Student: The target is a DUF6578 domain-containing protein from Micropruina sp.: MTVEIVVGGWEHECCGPEIRLNDIVRWDVRAGADGVRHATHHQVEDVSGTVRGRVAELALLDQATGGRIPIDRVPSGGALVGNQAADDPMVTRLDTGETVRLSGAAQFLVCVQPG

The starting binder is a nanobody: QVQLVESGGGLVQTGGSLRLSCAASGRTSSLKIMGWFRQAPGKEREFVSSIELSDGITFYANSVKGRFTISRDNAKNTVYLQMNSLKAEDTAVYYCAADKNSVVVIGRGDAYVYWGQGTQVTVSS

Predicted complex (target, then binder):
Amino acid sequence: MTVEIVVGGWEHECCGPEIRLNDIVRWDVRAGADGVRHATHHQVEDVSGTVRGRVAELALLDQATGGRIPIDRVPSGGALVGNQAADDPMVTRLDTGETVRLSGAAQFLVCVQPG
Amino acid sequence: QVQLVESGGGLVQTGGSLRLSCAASGRTSSLKIMGWFRQAPGKEREFVSSIELSDGITFYANSVKGRFTISRDNAKNTVYLQMNSLKAEDTAVYYCAADKNSVVVIGRGDAYVYWGQGTQVTVSS
């Protein structure tokens, strides 16, 4: 069973790393208004738990349709906002093979298999 | 501000064991994670193992799981890598790495700011 984490917003833009399939991750998370887990890097009093495991799936959250687009990687926050970064804001959609340029507005779903 | 010094490398036969140490000095109270990477000639540096310093939770690369054990001695600011059942493919320079921040991606070197000089491990038949 995987654990789903939303990644994005100012915390990812500030300090979020590039994320790839099969990465081993450790994330402090907070519960959002709807109980959805959000990655956090900063605020200890907002932390509701820690997720540890292997990245099994990555998706771009499609705000126009509400759906999930499977992708090959999550760009670092620096890449998304045009700061100096080792990586770039381009991702490949795994359903189509199309390469898409993303911006800081993008939000992602990271599915982690615990353990 | 933080210095990492590895020791314990050397020459060992296939099937043998070796224990590496990494001593941290300087402003060590802020460190959150320590671990080990290795680099064989002509290959990219790869993750071996790491340990969270506050709660002792460990992480291992699949290639070493069951053979290597990472541990810590908080009083000495030192982590250890016990390497058992060594194989020729374990031959590499082993680097200690550490960071002050919560590490999101454990297995990538860009998550770690502090690095040691490396210690050579050579496994021969």
């Amino acid at each position: 069973m995987t654990v789903e984490i939303v990644v994005g917003g100012w915390e990812h833009e500030c300090c979020g790393p590039e994320i790839r399939l099969n990465d081993i991750v450790r994330w402090d998370v907070r519960a959002g208004a709807d109980g959805v887990r959000h990655a956090t890097h900063h605020q200890v009093e907002d932390v509701s738990g820690t997720v540890r495991g292997r990245v099994a799936e990555l998706a771009l959250l499609d705000q126009a349709t509400g759906g999930r687009i499977p992708i090959d990687r999550v760009p670092s926050g620096g890449a998304l906002v045009g700061n100096q970064a080792a990586d770039d804001p381009m991702v490949t959609r795994l359903d189509t093979g199309e390469t898409v340029r993303l911006s800081g507005a993008a939000q992602f779903l990271v599915c982690v298999q615990p353990g | 501000q933080v210095q990492l010094v590895e020791s314990g490398g050397g020459l060992v036969q296939t099937g043998g064991s070796l224990r590496l140490s990494c001593a941290a000095s300087g402003r060590t109270s802020s460190l959150k994670i320590m671990g080990w990477f290795r680099q064989a000639p002509g290959k990219e540096r790869e993750f071996v193992s790491s340990i969270e310093l506050s709660d002792g939770i460990t992480f291992y690369a699949n290639s070493v799981k069951g053979r290597f054990t990472i541990s810590r001695d908080n009083a000495k600011n030192t982590v250890y890598l016990q390497m058992n059942s060594l194989k020729a493919e374990d031959t590499a320079v082993y680097y200690c790495a550490a960071d002050k921040n919560s590490v999101v991606v454990i297995g990538r070197g860009d998550a770690y700011v502090y690095w040691g000089q490396g210690t050579q491990v050579t496994v021969s038949s």

How does it sit?

Tutor: Every structure and outcome here is computed rather than measured. Numbering is sequential along each chain, with no antibody scheme. In the binder's CDR3 loop, V104 and I106 pair backbones with target strand residues R26 and I24, while R108 reaches the target's E18 and D23. From CDR2, E52 and D55 meet target arginines, and I57 and F59 rest against target R52.

Student: Binder R108 forms salt bridges with target E18 and D23. Suppose the first trial introduces R108Q. What happens to binding?

Tutor: It probably weakens. No reliable pose emerges, but neutral glutamine cannot form those bridges, a plausible cause.

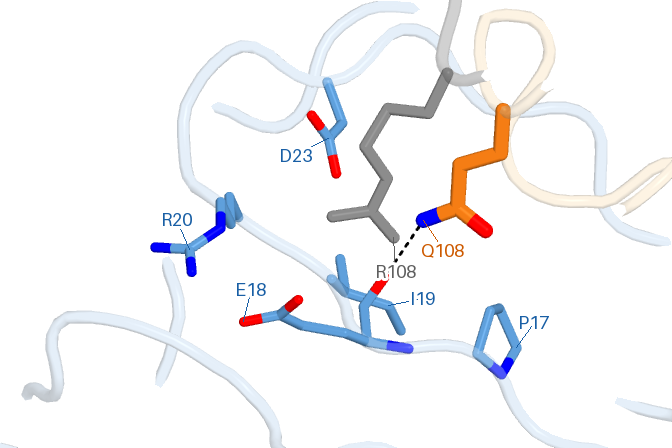
R108Q near target E18, R20 and D23, with the old side chain gray, the new one orange and target residues blue. These views use one predicted model apiece and draw its polar contacts as dashes; the text follows the consensus of the predictions, so the two can differ.

Student: Binder F59 lies against target I24 and R52, G107 grazes I24, and R108 holds its bridges. Do F59T, G107R and R108Y together improve or worsen binding?

Tutor: They are predicted to worsen it greatly. The placement is uncertain, and this trial cannot separate the swaps.

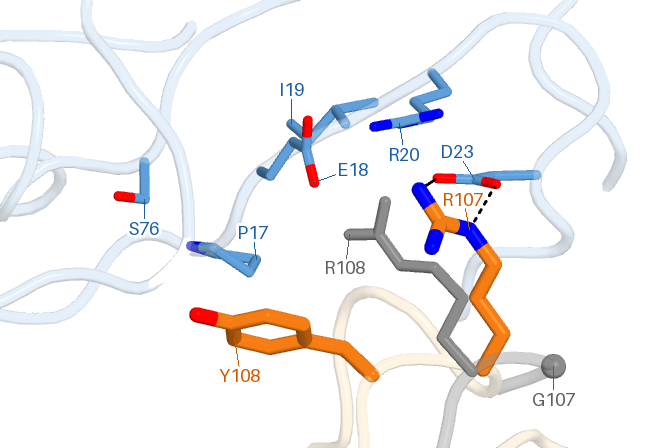
R108Y and G107R near target E18, R20 and D23.

Student: Binder E52 bridges to target R26 and R52. Would skipping E52M mean missing a better binder?

Tutor: No, predicted binding declines. The pose is unsettled, but methionine lacks the negative charge that presumably suits these arginines.

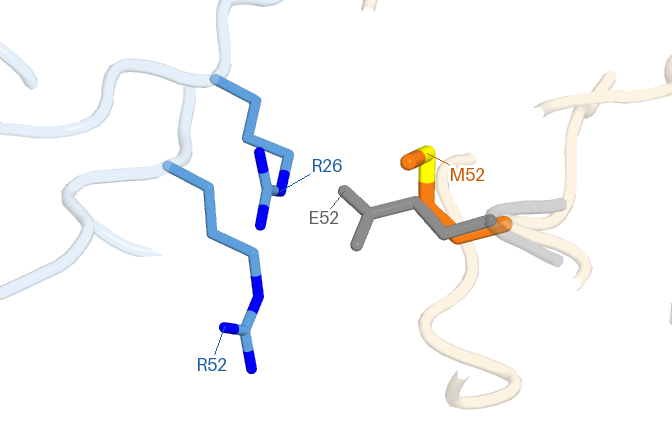
E52M beside target R26 and R52.

Student: Binder V104 touches target P17, W27 and H41, and V105 touches target P17 and D23. How would binding shift with V104L and V105P, plus E52Q at the bridging glutamate?

Tutor: It would likely weaken sharply, with no dependable pose. Lost charge or proline's backbone constraint could contribute.

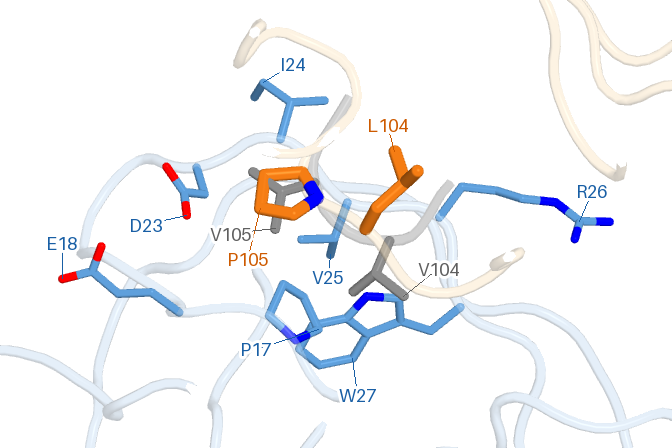
V104L and V105P near target P17, D23 and W27.

Student: Suppose R108Y alone replaces the arginine bridging to target E18 and D23. What happens?

Tutor: Binding probably weakens greatly, so this swap needs no partners to do harm. Its contacts are uncertain, but tyrosine, like glutamine, loses the charge, and its ring may also fit poorly.

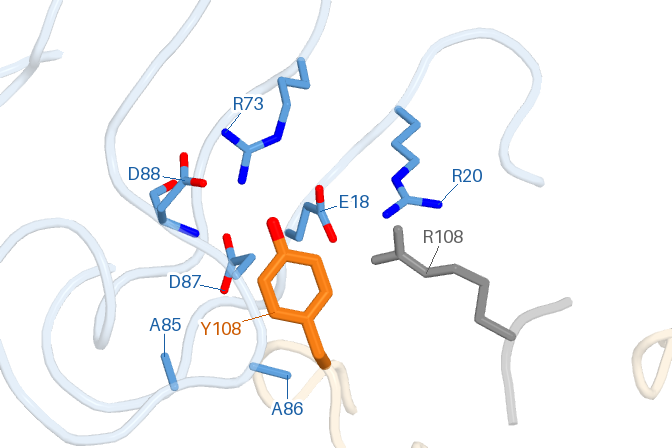
R108Y laid onto the earlier design's pose, near target E18 and R20.

Student: Binder V103 brushes target R26, V104 touches target P17, W27 and H41, and G107 grazes target I24. Do V103L, V104S and G107Y help or hurt?

Tutor: They are predicted to hurt. Without a trustworthy pose, the contacts cannot say why.

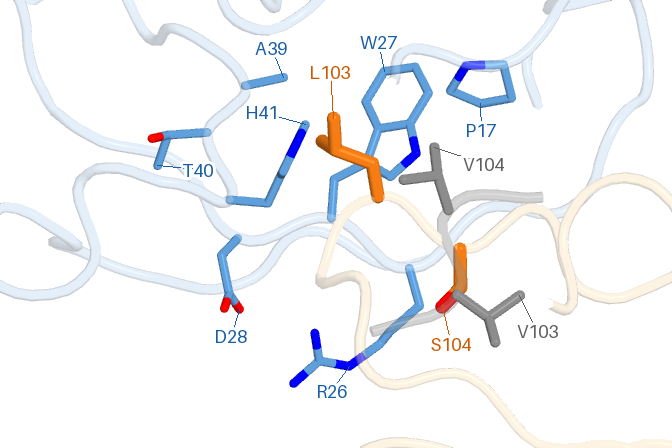
V104S and V103L near target P17, R26, W27 and H41.

Student: V104G removes the side chain touching target P17, W27 and H41. Would skipping it mean missing a better binder?

Tutor: Yes, keep it; predicted binding improves. Glycine retains the backbone hydrogen bond to target R26, while binder V103 settles against target W27 and G107 pairs backbones with target I24. Its flexibility may let the loop fit the strand better. This becomes the best design so far, the base for subsequent swaps.

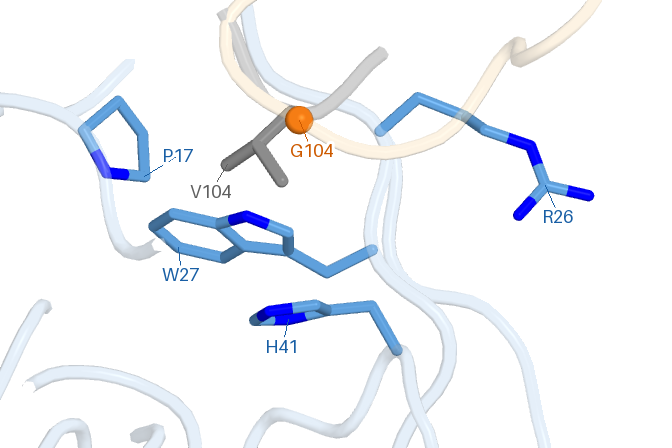
V104G near target P17, R26, W27 and H41.

Student: Binder I57 leans on target R52. How would binding shift with I57V?

Tutor: Probably hardly at all. Valine keeps that contact, so the extra carbon seems dispensable. I57 stays.

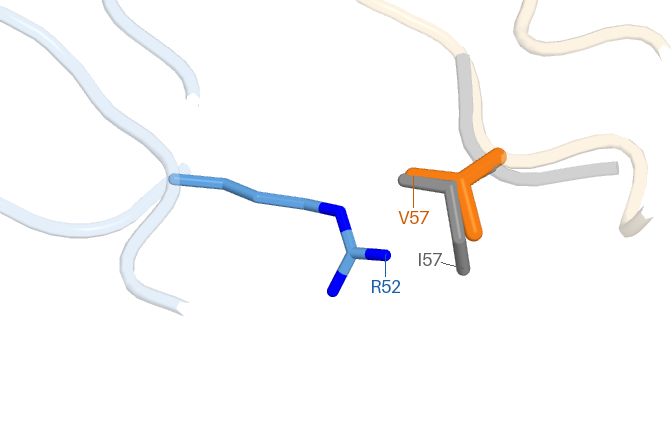
I57V beside target R52.

Student: Binder G104 pairs backbones with target R26, and I106 and G107 with target I24. I106 also nestles against both. Suppose we introduce G104Y, I106A and G107A?

Tutor: Binding probably weakens greatly. No clear pose emerges; lost packing or a disturbed strand pairing might be responsible.

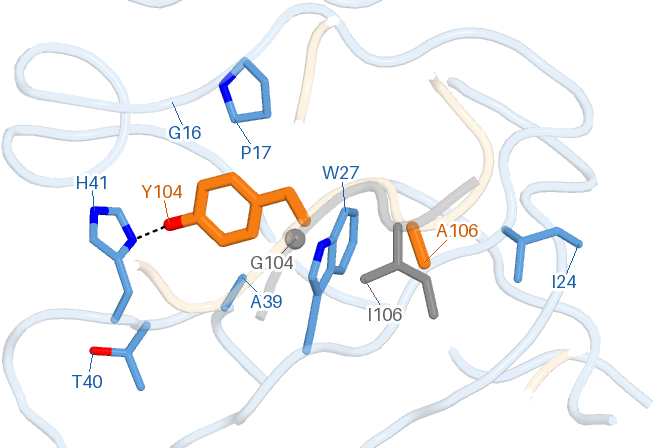
G104Y and I106A near target P17, I24 and W27.

Student: Binder I57 touches target R52, F59 touches target I24, R26 and R52, and V103 touches target W27 and H41. Do I57M, F59W and V103L improve or worsen binding?

Tutor: They likely worsen it. Most packing survives and leucine adds target A39, but tryptophan misses target R26. In the binder's framework, F47 loses target I24 and N62 loses its hydrogen bond to target R54. The larger side chains may shift the binder's seating.

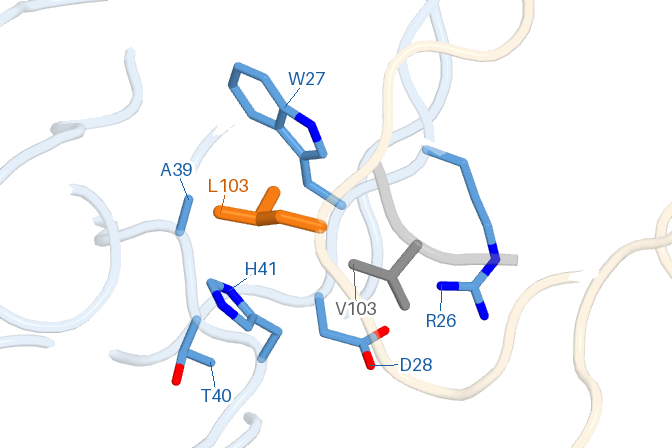
V103L near target W27, A39 and H41.

Student: Binder E52 still bridges to target R26 and R52. Would dropping E52Y cost us a better binder?

Tutor: No, predicted binding falls steeply. The pose is unreliable, but tyrosine and methionine both remove the charge, suggesting it matters.

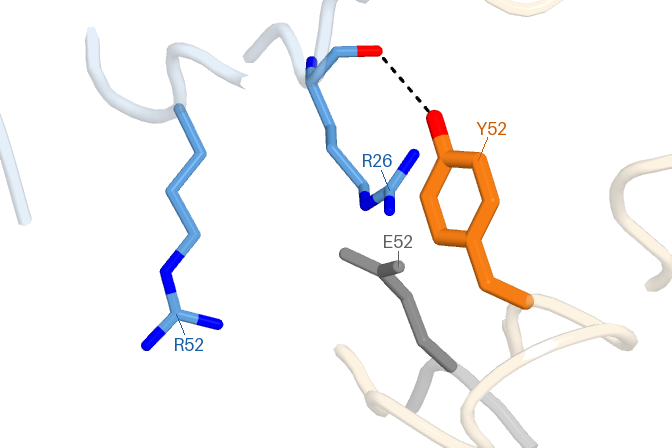
E52Y beside target R26 and R52.

Student: Binder N101 has no lasting target contact. How would binding shift with N101G?

Tutor: It would likely weaken. Glycine makes no lasting contact either. Binder E52 gains packing against target R52, while F59 loses target R26 and N62 loses target R54. The cause is unclear, perhaps a change in loop shape.

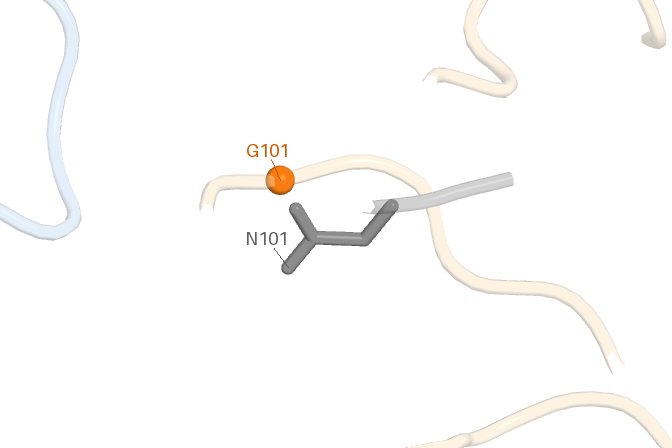
N101G, with no target residue close enough to draw.

Student: Binder I57 and F59 lean on target R52, and G107 pairs backbones with target I24. Suppose we introduce I57P, F59Y and G107V?

Tutor: Binding probably weakens greatly. Proline only skims target R52, though tyrosine hydrogen-bonds to it. Valine touches target D23 and I24 without the backbone bond, and framework contacts disappear. Any of these losses could contribute.

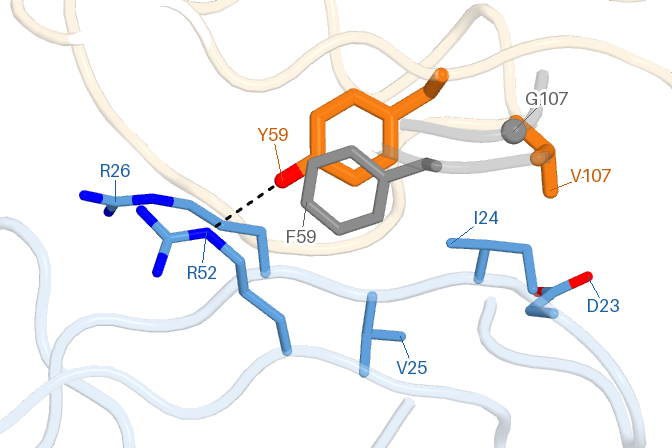
F59Y and G107V near target D23, I24 and R52.

Student: Binder D55 bridges to target R52, G104 bonds to target R26, and R108 bridges to target D23. Do D55N, G104T and R108I help or hurt?

Tutor: They are expected to hurt badly. The placement is doubtful, but neutralizing both charged residues is a plausible cause.

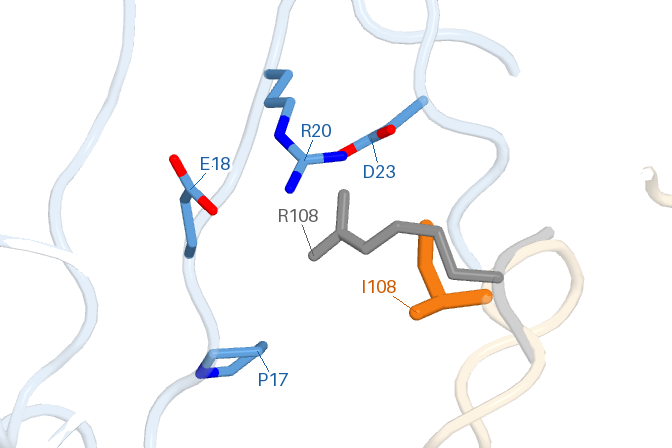
R108I laid onto the earlier design's pose, near target E18, R20 and D23.

Student: Binder G107 bonds to target I24's backbone. Would passing over G107Y alone mean missing a better binder?

Tutor: No, predicted binding drops sharply. There is no convincing pose; perhaps the ring is too bulky beside the strand.

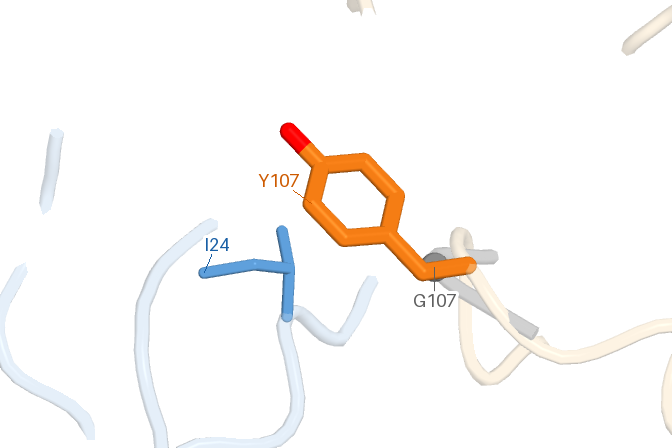
G107Y beside target I24.

Student: Binder V103 touches target W27 and H41, while G104 and I106 pair with target R26 and I24. How would binding shift with V103L, G104S and I106L?

Tutor: It would likely weaken greatly. The pose is unresolved, though this stretch may be sensitive to small changes in shape.

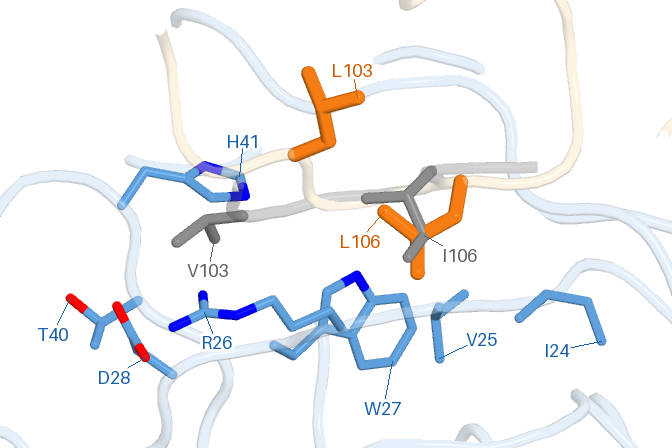
V103L and I106L near target I24, R26 and W27.

Student: Binder D55 bridges to target R52, V103 touches target W27 and H41, and V105 touches target P17 and D23. Suppose we introduce D55E, V103K and V105I?

Tutor: Binding likely improves. Glutamate keeps the bridge, lysine lies along target R26 and bridges to target D28, and isoleucine adds target I19 and V25. Charge pairing and fuller packing could both help, but no swap is isolated. All three join the best design so far.

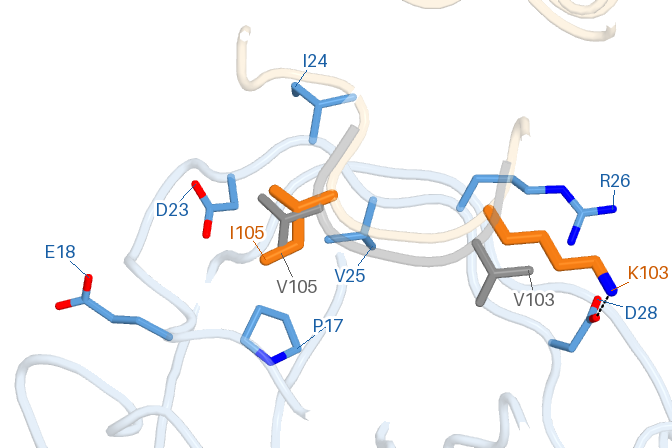
V105I and V103K near target P17, V25, R26 and D28.

Student: Binder S102 just brushes target R26. Does S102Q improve or worsen binding?

Tutor: Neither; the prediction looks neutral. Glutamine only grazes target H41, and a new bridge from binder D110 to target R20 brings no evident benefit. S102 stays.

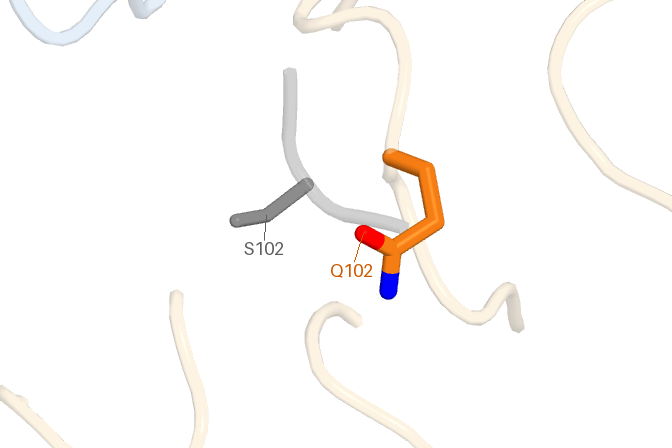
S102Q with the old binder laid onto the new pose and no target residue close enough to draw.

Student: Binder G107 still pairs backbones with target I24. Would skipping G107N mean missing a better binder?

Tutor: Yes, keep it; predicted binding improves. Asparagine hydrogen-bonds to the backbone of target N22 and I24 and rests against target D23 and I24. That apparently outweighs binder F47 losing target I24 and F59 losing target R26. A compact polar group may suit the exposed backbone better than tyrosine's ring.

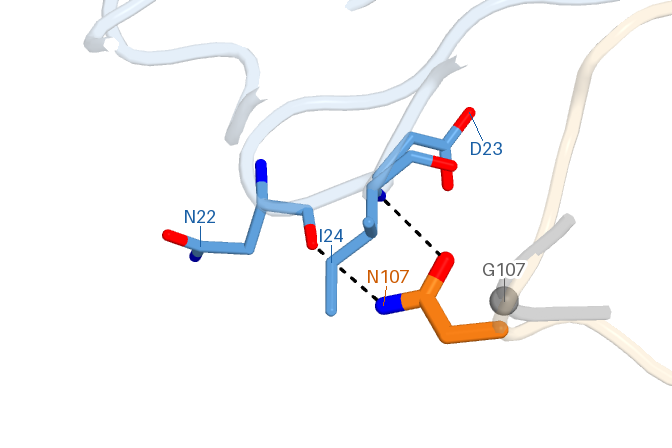
G107N beside target N22, D23 and I24.

Student: Which design is best overall?

Tutor: The one carrying D55E, V103K, V104G, V105I and G107N, with a confidently modelled interface and far better predicted binding than the start: QVQLVESGGGLVQTGGSLRLSCAASGRTSSLKIMGWFRQAPGKEREFVSSIELSEGITFYANSVKGRFTISRDNAKNTVYLQMNSLKAEDTAVYYCAADKNSKGIINRGDAYVYWGQGTQVTVSS

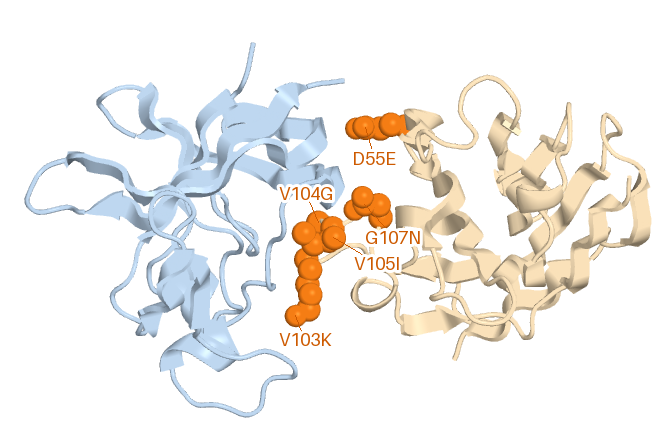
The final complex, with the target pale blue, the binder pale orange and side chains differing from the start as orange spheres.

Student: What does this target want from a binder?

Tutor: The predictions favor a CDR3 that pairs with the target strand at I24 and R26. On the binder, that means flexible G104, hydrophobic I105 and I106, and N107 for hydrogen bonding. The role of binder K103 is less certain: in the final model it contacts target P17 and W27, without the D28 bridge.

They also favor matching charges: acidic binder residues at 52 and 55 facing the target's arginines, and binder R108 facing target E18 and D23. Binder I57, or valine, covers target R52, and F59 covers target I24.

They argue against uncharged replacements at binder positions 52 and 108, tyrosine at 107, and glycine at 101, even though that position makes no steady contact.